Scientist: A glutamate stands out on a helical face of our target, 7,8-dihydroneopterin aldolase from Lactococcus, where it meets both an arginine and a phenylalanine of the starting nanobody.

The target sequence is: MYKIKLNNIKFRAHIGVLPEEKVLGQNLEIDLIVETNFDFSGKDELDETLSYVDFYEATKAVVESSKADLIEHVAFEIIQAVKATSERISTVEVHLRKLAVPIEGIFDSAEIEMRG

The starting binder is: QVQLVESGGGLVQAGGSLRLSCAASGRTSSIKTMGWYRQAPGKQRELVAAILILDMTGYGDFVKGRFTISRGNAKNTVYLQMNSLSVEDTAVYYCAASRRFLSVDSVYNEANYDYWGQGTQVTVSS

Predicted structure:
Amino acid sequence: MYKIKLNNIKFRAHIGVLPEEKVLGQNLEIDLIVETNFDFSGKDELDETLSYVDFYEATKAVVESSKADLIEHVAFEIIQAVKATSERISTVEVHLRKLAVPIEGIFDSAEIEMRG
Amino acid sequence: QVQLVESGGGLVQAGGSLRLSCAASGRTSSIKTMGWYRQAPGKQRELVAAILILDMTGYGDFVKGRFTISRGNAKNTVYLQMNSLSVEDTAVYYCAASRRFLSVDSVYNEANYDYWGQGTQVTVSS
Repeated sequence: MYKIKLNNIKFRAHIGVLPEEKVLGQNLEIDLIVETNFDFSGKDELDETLSYVDFYEATKAVVESSKADLIEHVAFEIIQAVKATSERISTVEVHLRKLAVPIEGIFDSAEIEMRG
Repeated sequence: QVQLVESGGGLVQAGGSLRLSCAASGRTSSIKTMGWYRQAPGKQRELVAAILILDMTGYGDFVKGRFTISRGNAKNTVYLQMNSLSVEDTAVYYCAASRRFLSVDSVYNEANYDYWGQGTQVTVSS
């Protein structure tokens, strides 16, 4: 088994509890880690591995379509959507960063990490 | 290849309802997104509804809750339930499918759809 990673994917999403978050949207950054349930065969053929394009597009579809209040819910949906792209996936891990947090403070982002 | 066949079109009075069906055949495992477009005479083709991953849905602005897209028990079939029809809904309705996972933003771009049905006429009389 091995891992396929998409690092720091960027989306505009209309999620959050606050009305301005849902109307104006916010930028999210996502790391996606997909672990296979099989070993690489050593053959240089497309059907010997999984499509990271499918992972990206499934993630994009969830993030851009979601109206969820909680980023935890969005992360949960991403995990389900990415797992649905192939039976050959063992686990999906998501790191979801919210850049515009309504907290008085100076930091780069708030991040949740979810694995399933 | 994939073939899409629409059915369920016809004549209906304003205020009435109609249900369209689209059956996909061929290499249907390659289909990631399905939806409905329509084209009225003299107008550009526009999105009606799409069904996305996790059965999320997208609708054209004109739908305003009157139409519902759904997936049949056989995963190669999608339905469009159209309620509260008006004369402005008169159009040819096309089933469309994509090999890509589309989002609510990308379903509006016709170029993202790889397969199209021949269309079914819906006529709403006053």

Colleague: That is target Glu57, numbering sequentially along each chain rather than by an antibody scheme. The site mixes acidic side chains with small ones, especially alanines. Every structure and shift in binding here comes from computation, with nothing measured. Each design is compared with the best so far, the template.

Scientist: Binder Tyr108, in CDR3, has no lasting contact with the target. Does tyrosine 108 to phenylalanine weaken binding?

Colleague: No, predicted binding looks unaffected. Phenylalanine also stays clear of the target, so the lost hydroxyl probably matters little. The template keeps tyrosine.

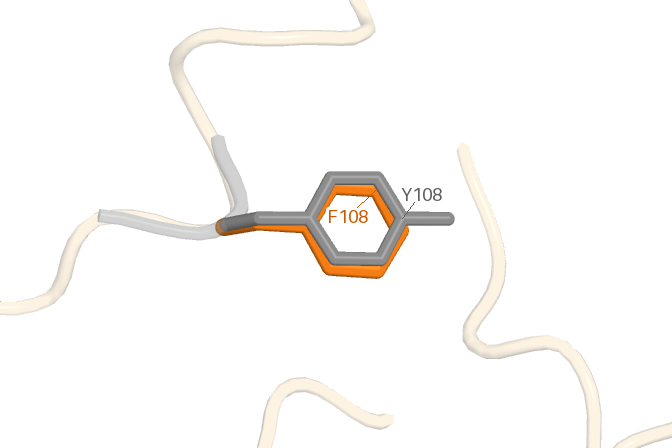
Tyrosine 108 to phenylalanine, with the old side chain gray and the new one orange; target residues, blue in close-ups, are too distant to appear. The close-ups each come from a single predicted structure, whose polar contacts are dashed; the text goes by what most predictions agree on, which may be fewer bonds.

Scientist: In the binder, CDR2's Leu52 grazes target Ser65, while CDR3's Ser103 rests on target Ala61 and hydrogen-bonds to Glu64. Does leucine 52 to glycine with serine 103 to threonine retain, exceed or fall short of the template's binding?

Colleague: It is predicted to fall far short, with no reliable bound arrangement, and both mutations are dropped. Glycine may loosen CDR2, or threonine's methyl may crowd the helix, but this design cannot separate them.

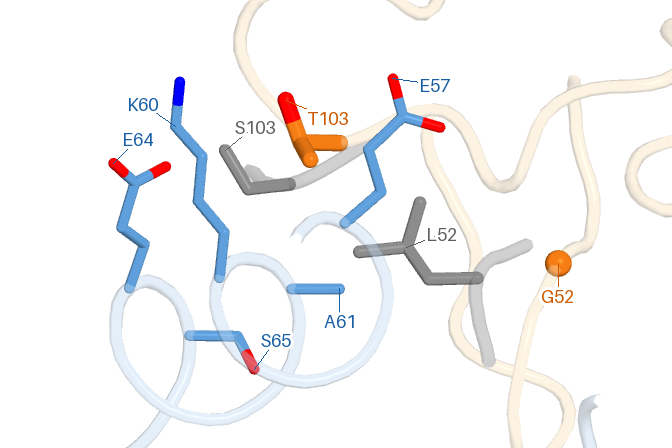
Serine 103 to threonine and leucine 52 to glycine, with target Ala61, Glu64 and Ser65.

Scientist: Binder Leu54, in CDR2, lies against target Glu77, Gln80 and Ala81. Binder Arg100, in CDR3, leans on Glu57 and forms a salt bridge with it. Does leucine 54 to valine with arginine 100 to leucine bring stronger binding?

Colleague: No, modelled binding weakens greatly, and the binder's placement becomes uncertain. Valine has less reach and leucine cannot form the salt bridge, so either could be responsible. Neither is kept.

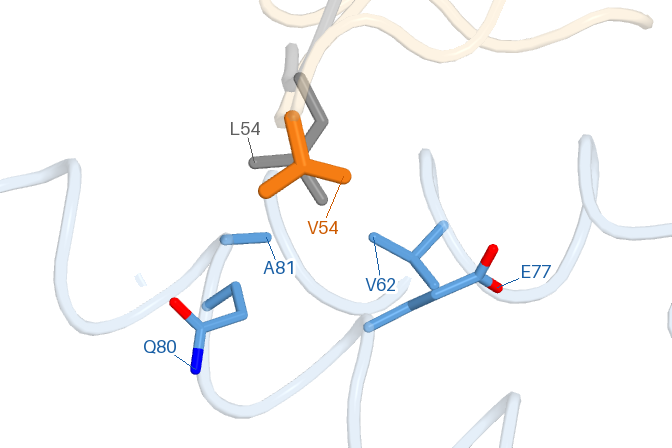
Leucine 54 to valine, with target Val62, Glu77, Gln80 and Ala81.

Scientist: What happens with leucine 54 to tyrosine alone, at that same patch around target Ala81?

Colleague: Binding is expected to deteriorate sharply, and no convincing complex emerges. The ring may be too bulky for the space leucine occupies. The template stands.

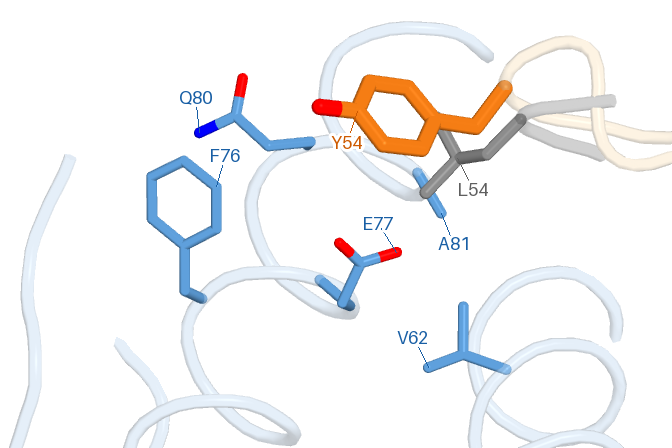
Leucine 54 to tyrosine, with target Phe76, Glu77, Gln80 and Ala81.

Scientist: Is serine 103 to arginine favourable, replacing the binder's hydrogen-bond partner for target Glu64?

Colleague: No, it is predicted to be strongly unfavourable, with no dependable docking, so serine stays. Arginine could complement the acid's charge, but probably cannot fit where serine sits against target Ala61.

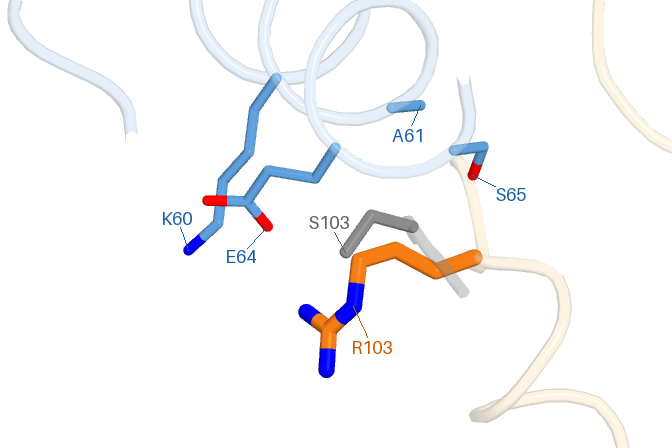
Serine 103 to arginine, with target Lys60, Ala61, Glu64 and Ser65.

Scientist: How does leucine 54 to tryptophan look, where the binder touches target Glu77, Gln80 and Ala81?

Colleague: Poor; computed binding deteriorates badly, and the mutation is discarded. The binder finds no clear position. As with tyrosine, a large rigid ring seems difficult to accommodate against this helix.

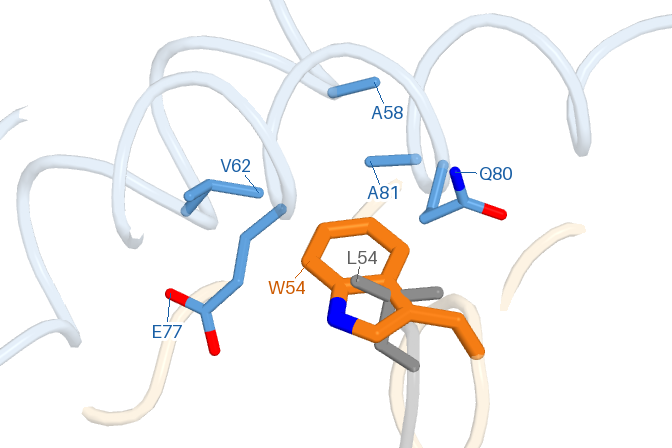
Leucine 54 to tryptophan, with target Val62, Glu77, Gln80 and Ala81.

Scientist: Binder Met56, in CDR2, rests on target Val62. Does methionine 56 to leucine weaken binding?

Colleague: No, predicted binding is about the same. Leucine touches target Ala61 as well as Val62, and binder Ile53 and Ser103 gain contacts. However, binder Leu54 leaves Glu77 and Phe101 leaves Glu57, so gains and losses may cancel. Methionine stays.

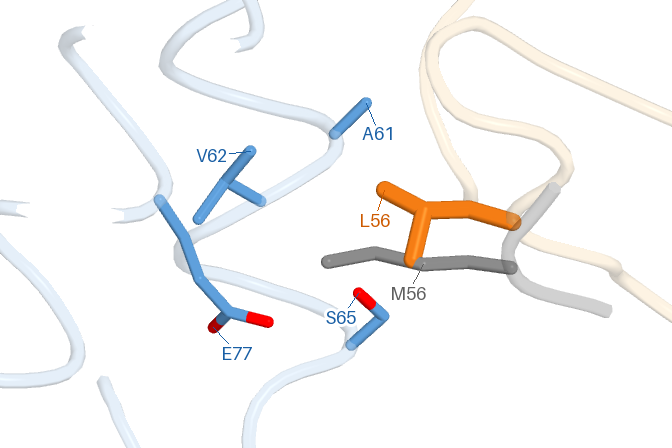
Methionine 56 to leucine, with target Ala61, Val62, Ser65 and Glu77.

Scientist: Take leucine 54 to isoleucine, again beside target Glu77, Gln80 and Ala81. Does it match, exceed or fall short of the template?

Colleague: It exceeds it in predicted binding and becomes the template. Isoleucine touches the same residues, while binder Met56 gains target Ser66 and binder Phe101 loses its backbone hydrogen bond to Glu57. The contacts alone don't explain the gain; perhaps branching nearer the backbone fits the same nonpolar volume more snugly.

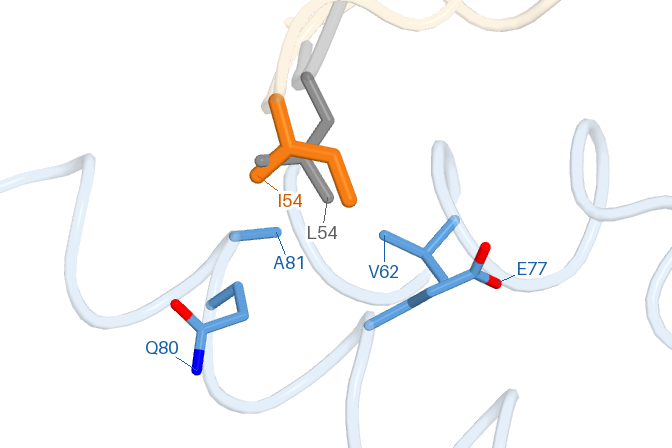
Leucine 54 to isoleucine, with target Val62, Glu77, Gln80 and Ala81.

Scientist: Binder Val104, in CDR3, sits against target Ser65 and makes a backbone hydrogen bond to it. Does valine 104 to glutamate bring stronger binding?

Colleague: No, modelled binding weakens, so valine remains. Glutamate only brushes target Glu64 and Ser65, and that hydrogen bond disappears. Repulsion from Glu64 may push this part of the loop away.

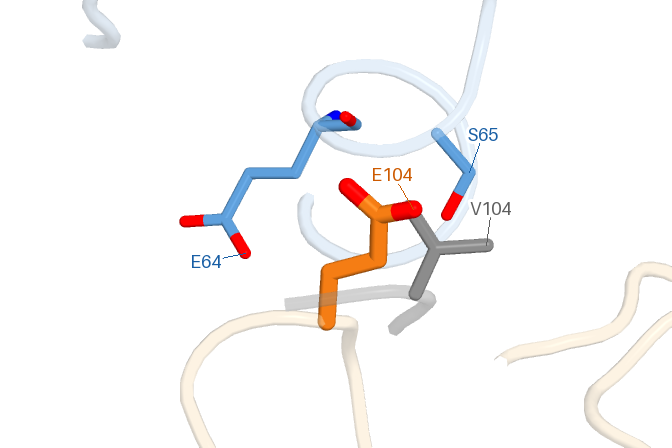
Valine 104 to glutamate, with target Glu64 and Ser65.

Scientist: Binder Ile54 covers the patch around target Ala81, and Asp105, in CDR3, sits near the like charge of target Glu64. What happens with isoleucine 54 to arginine plus aspartate 105 to isoleucine?

Colleague: Binding is predicted to deteriorate severely, leaving no trustworthy complex, and neither mutation is kept. A poor fit for arginine would agree with the other large residues at position 54, but isoleucine at 105 could also contribute.

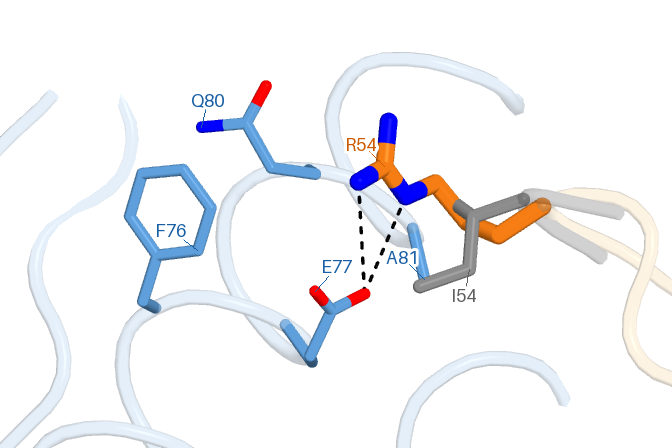
Isoleucine 54 to arginine, with target Phe76, Glu77, Gln80 and Ala81.

Scientist: Is leucine 52 to glycine favourable by itself? That binder leucine only skims target Ser65.

Colleague: No, the prediction is strongly unfavourable, and leucine stays. Glycine makes no persistent contact, while binder Met56 loses target Ser66 and binder Ser103 no longer nestles against Glu64. Leucine probably supports the shape of the binding loops. Its loss could account for the earlier paired result, leaving threonine's effect at 103 unknown.

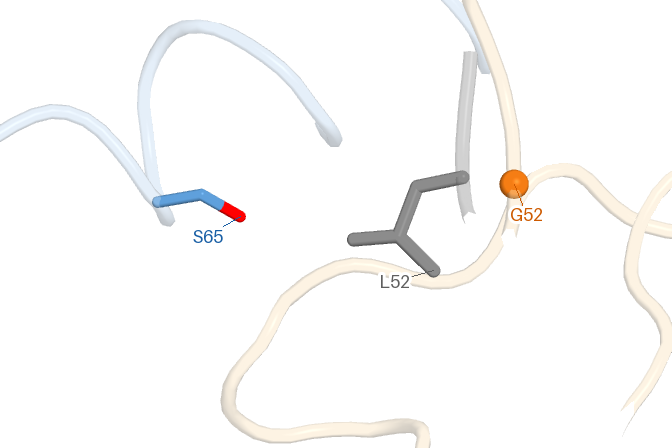
Leucine 52 to glycine, with target Ser65.

Scientist: Binder Phe101, in CDR3, lies across target Asp54, Glu57, Ala58 and Thr85. How does phenylalanine 101 to tyrosine look?

Colleague: Promising: computed binding improves, and this becomes the template. Tyrosine keeps those contacts and restores the backbone hydrogen bond to Glu57. That bond also returns in some poorer designs, so it is unlikely to be the whole explanation. The hydroxyl may suit the partly polar surroundings.

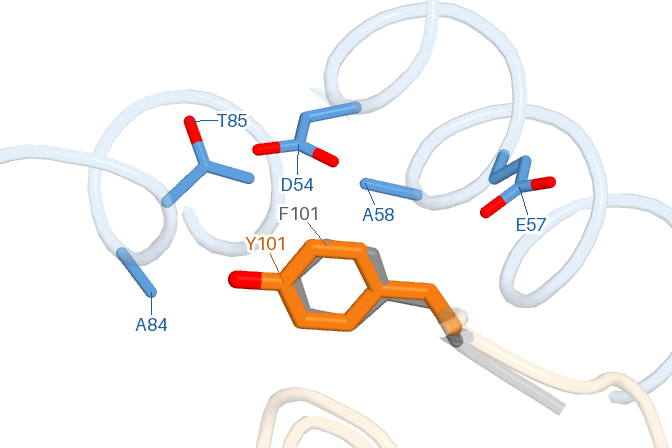
Phenylalanine 101 to tyrosine, with target Asp54, Glu57, Ala58 and Thr85.

Scientist: Binder Met56 now touches target Val62, Ser65 and Ser66. Does methionine 56 to leucine weaken binding on this template?

Colleague: No, modelled binding again looks unaffected, and methionine is retained. Leucine touches only Val62. Binder Tyr101 loses target Ala58 and Val104 loses its hydrogen bond, while binder Ile53 gains target Ala84. Covering Val62 with a nonpolar side chain may be what matters at position 56.

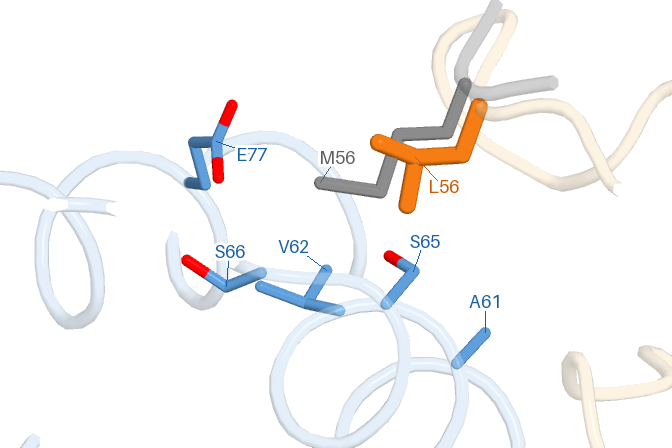
Methionine 56 to leucine, with target Val62, Ser65 and Ser66.

Scientist: Binder Asn109, in CDR3, has no stable target contact. Does asparagine 109 to aspartate retain, exceed or fall short of the template's binding?

Colleague: It is expected to retain it. Aspartate doesn't engage the target either, so its charge is probably too remote to matter. The template is unchanged.

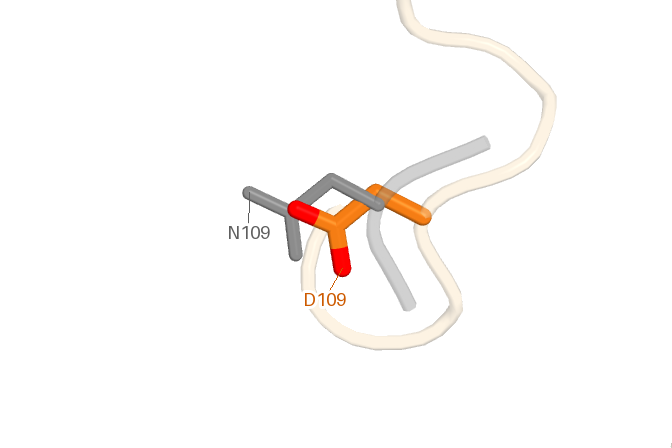
Asparagine 109 to aspartate, with no target residue near enough to draw.

Scientist: Binder Arg100 now only grazes target Glu57, and Asp105 remains near target Glu64. Does arginine 100 to histidine with aspartate 105 to alanine bring stronger binding?

Colleague: Yes, stronger binding is predicted, and both are carried forward. Histidine rests against Glu57 and hydrogen-bonds to it, while alanine lightly touches Glu64. Binder Ile53 gains target Ala84, though Met56 loses Ser66 and Tyr101 loses Ala58. Histidine may fit better and alanine may relieve repulsion, but neither is tested alone.

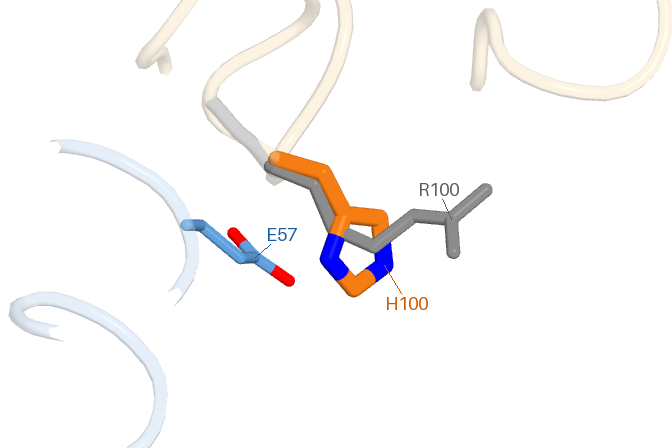
Arginine 100 to histidine, with target Glu57.

Scientist: Which design is best overall?

Colleague: That one, combining Ile54, His100, Tyr101 and Ala105. Its predicted binding is far better than the starting binder's, although the modelled interface is only moderately certain.

Its sequence is: QVQLVESGGGLVQAGGSLRLSCAASGRTSSIKTMGWYRQAPGKQRELVAAILIIDMTGYGDFVKGRFTISRGNAKNTVYLQMNSLSVEDTAVYYCAASRHYLSVASVYNEANYDYWGQGTQVTVSS

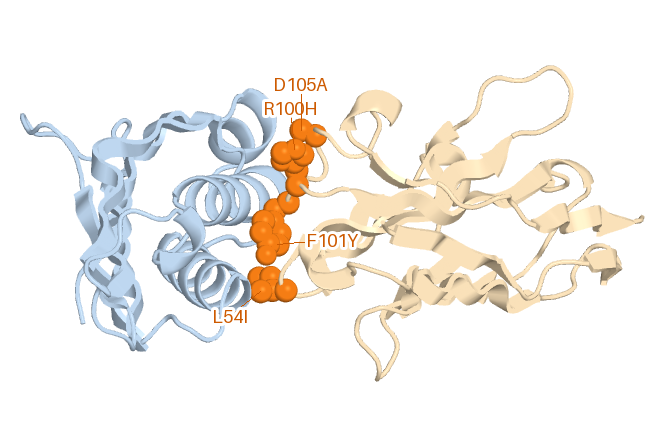
The final complex, with the target pale blue, the binder pale orange and side chains that differ from the start as orange spheres.

Scientist: What does this target want from a binder?

Colleague: In CDR2, the predictions favour medium-sized nonpolar side chains: Ile53 against target Ala81 and Ala84, Ile54 against Glu77, Gln80 and Ala81, and methionine or leucine at 56 over Val62. In CDR3, they favour Tyr101 across target Asp54, Glu57 and Thr85, a small hydrogen-bonding Ser103 beside Glu64, and Val104 against Ser65, with His100 and Ala105 supported as a pair. Binder Lys32, in CDR1, forms a salt bridge to target Asp54 in the final model, though no mutation tests it.

The predictions argue against large rings at binder position 54, arginine at 103, glutamate at 104 and glycine in place of Leu52. Overall, they favour a close fit to the helices, well-supported loops and little negative charge facing target Glu64.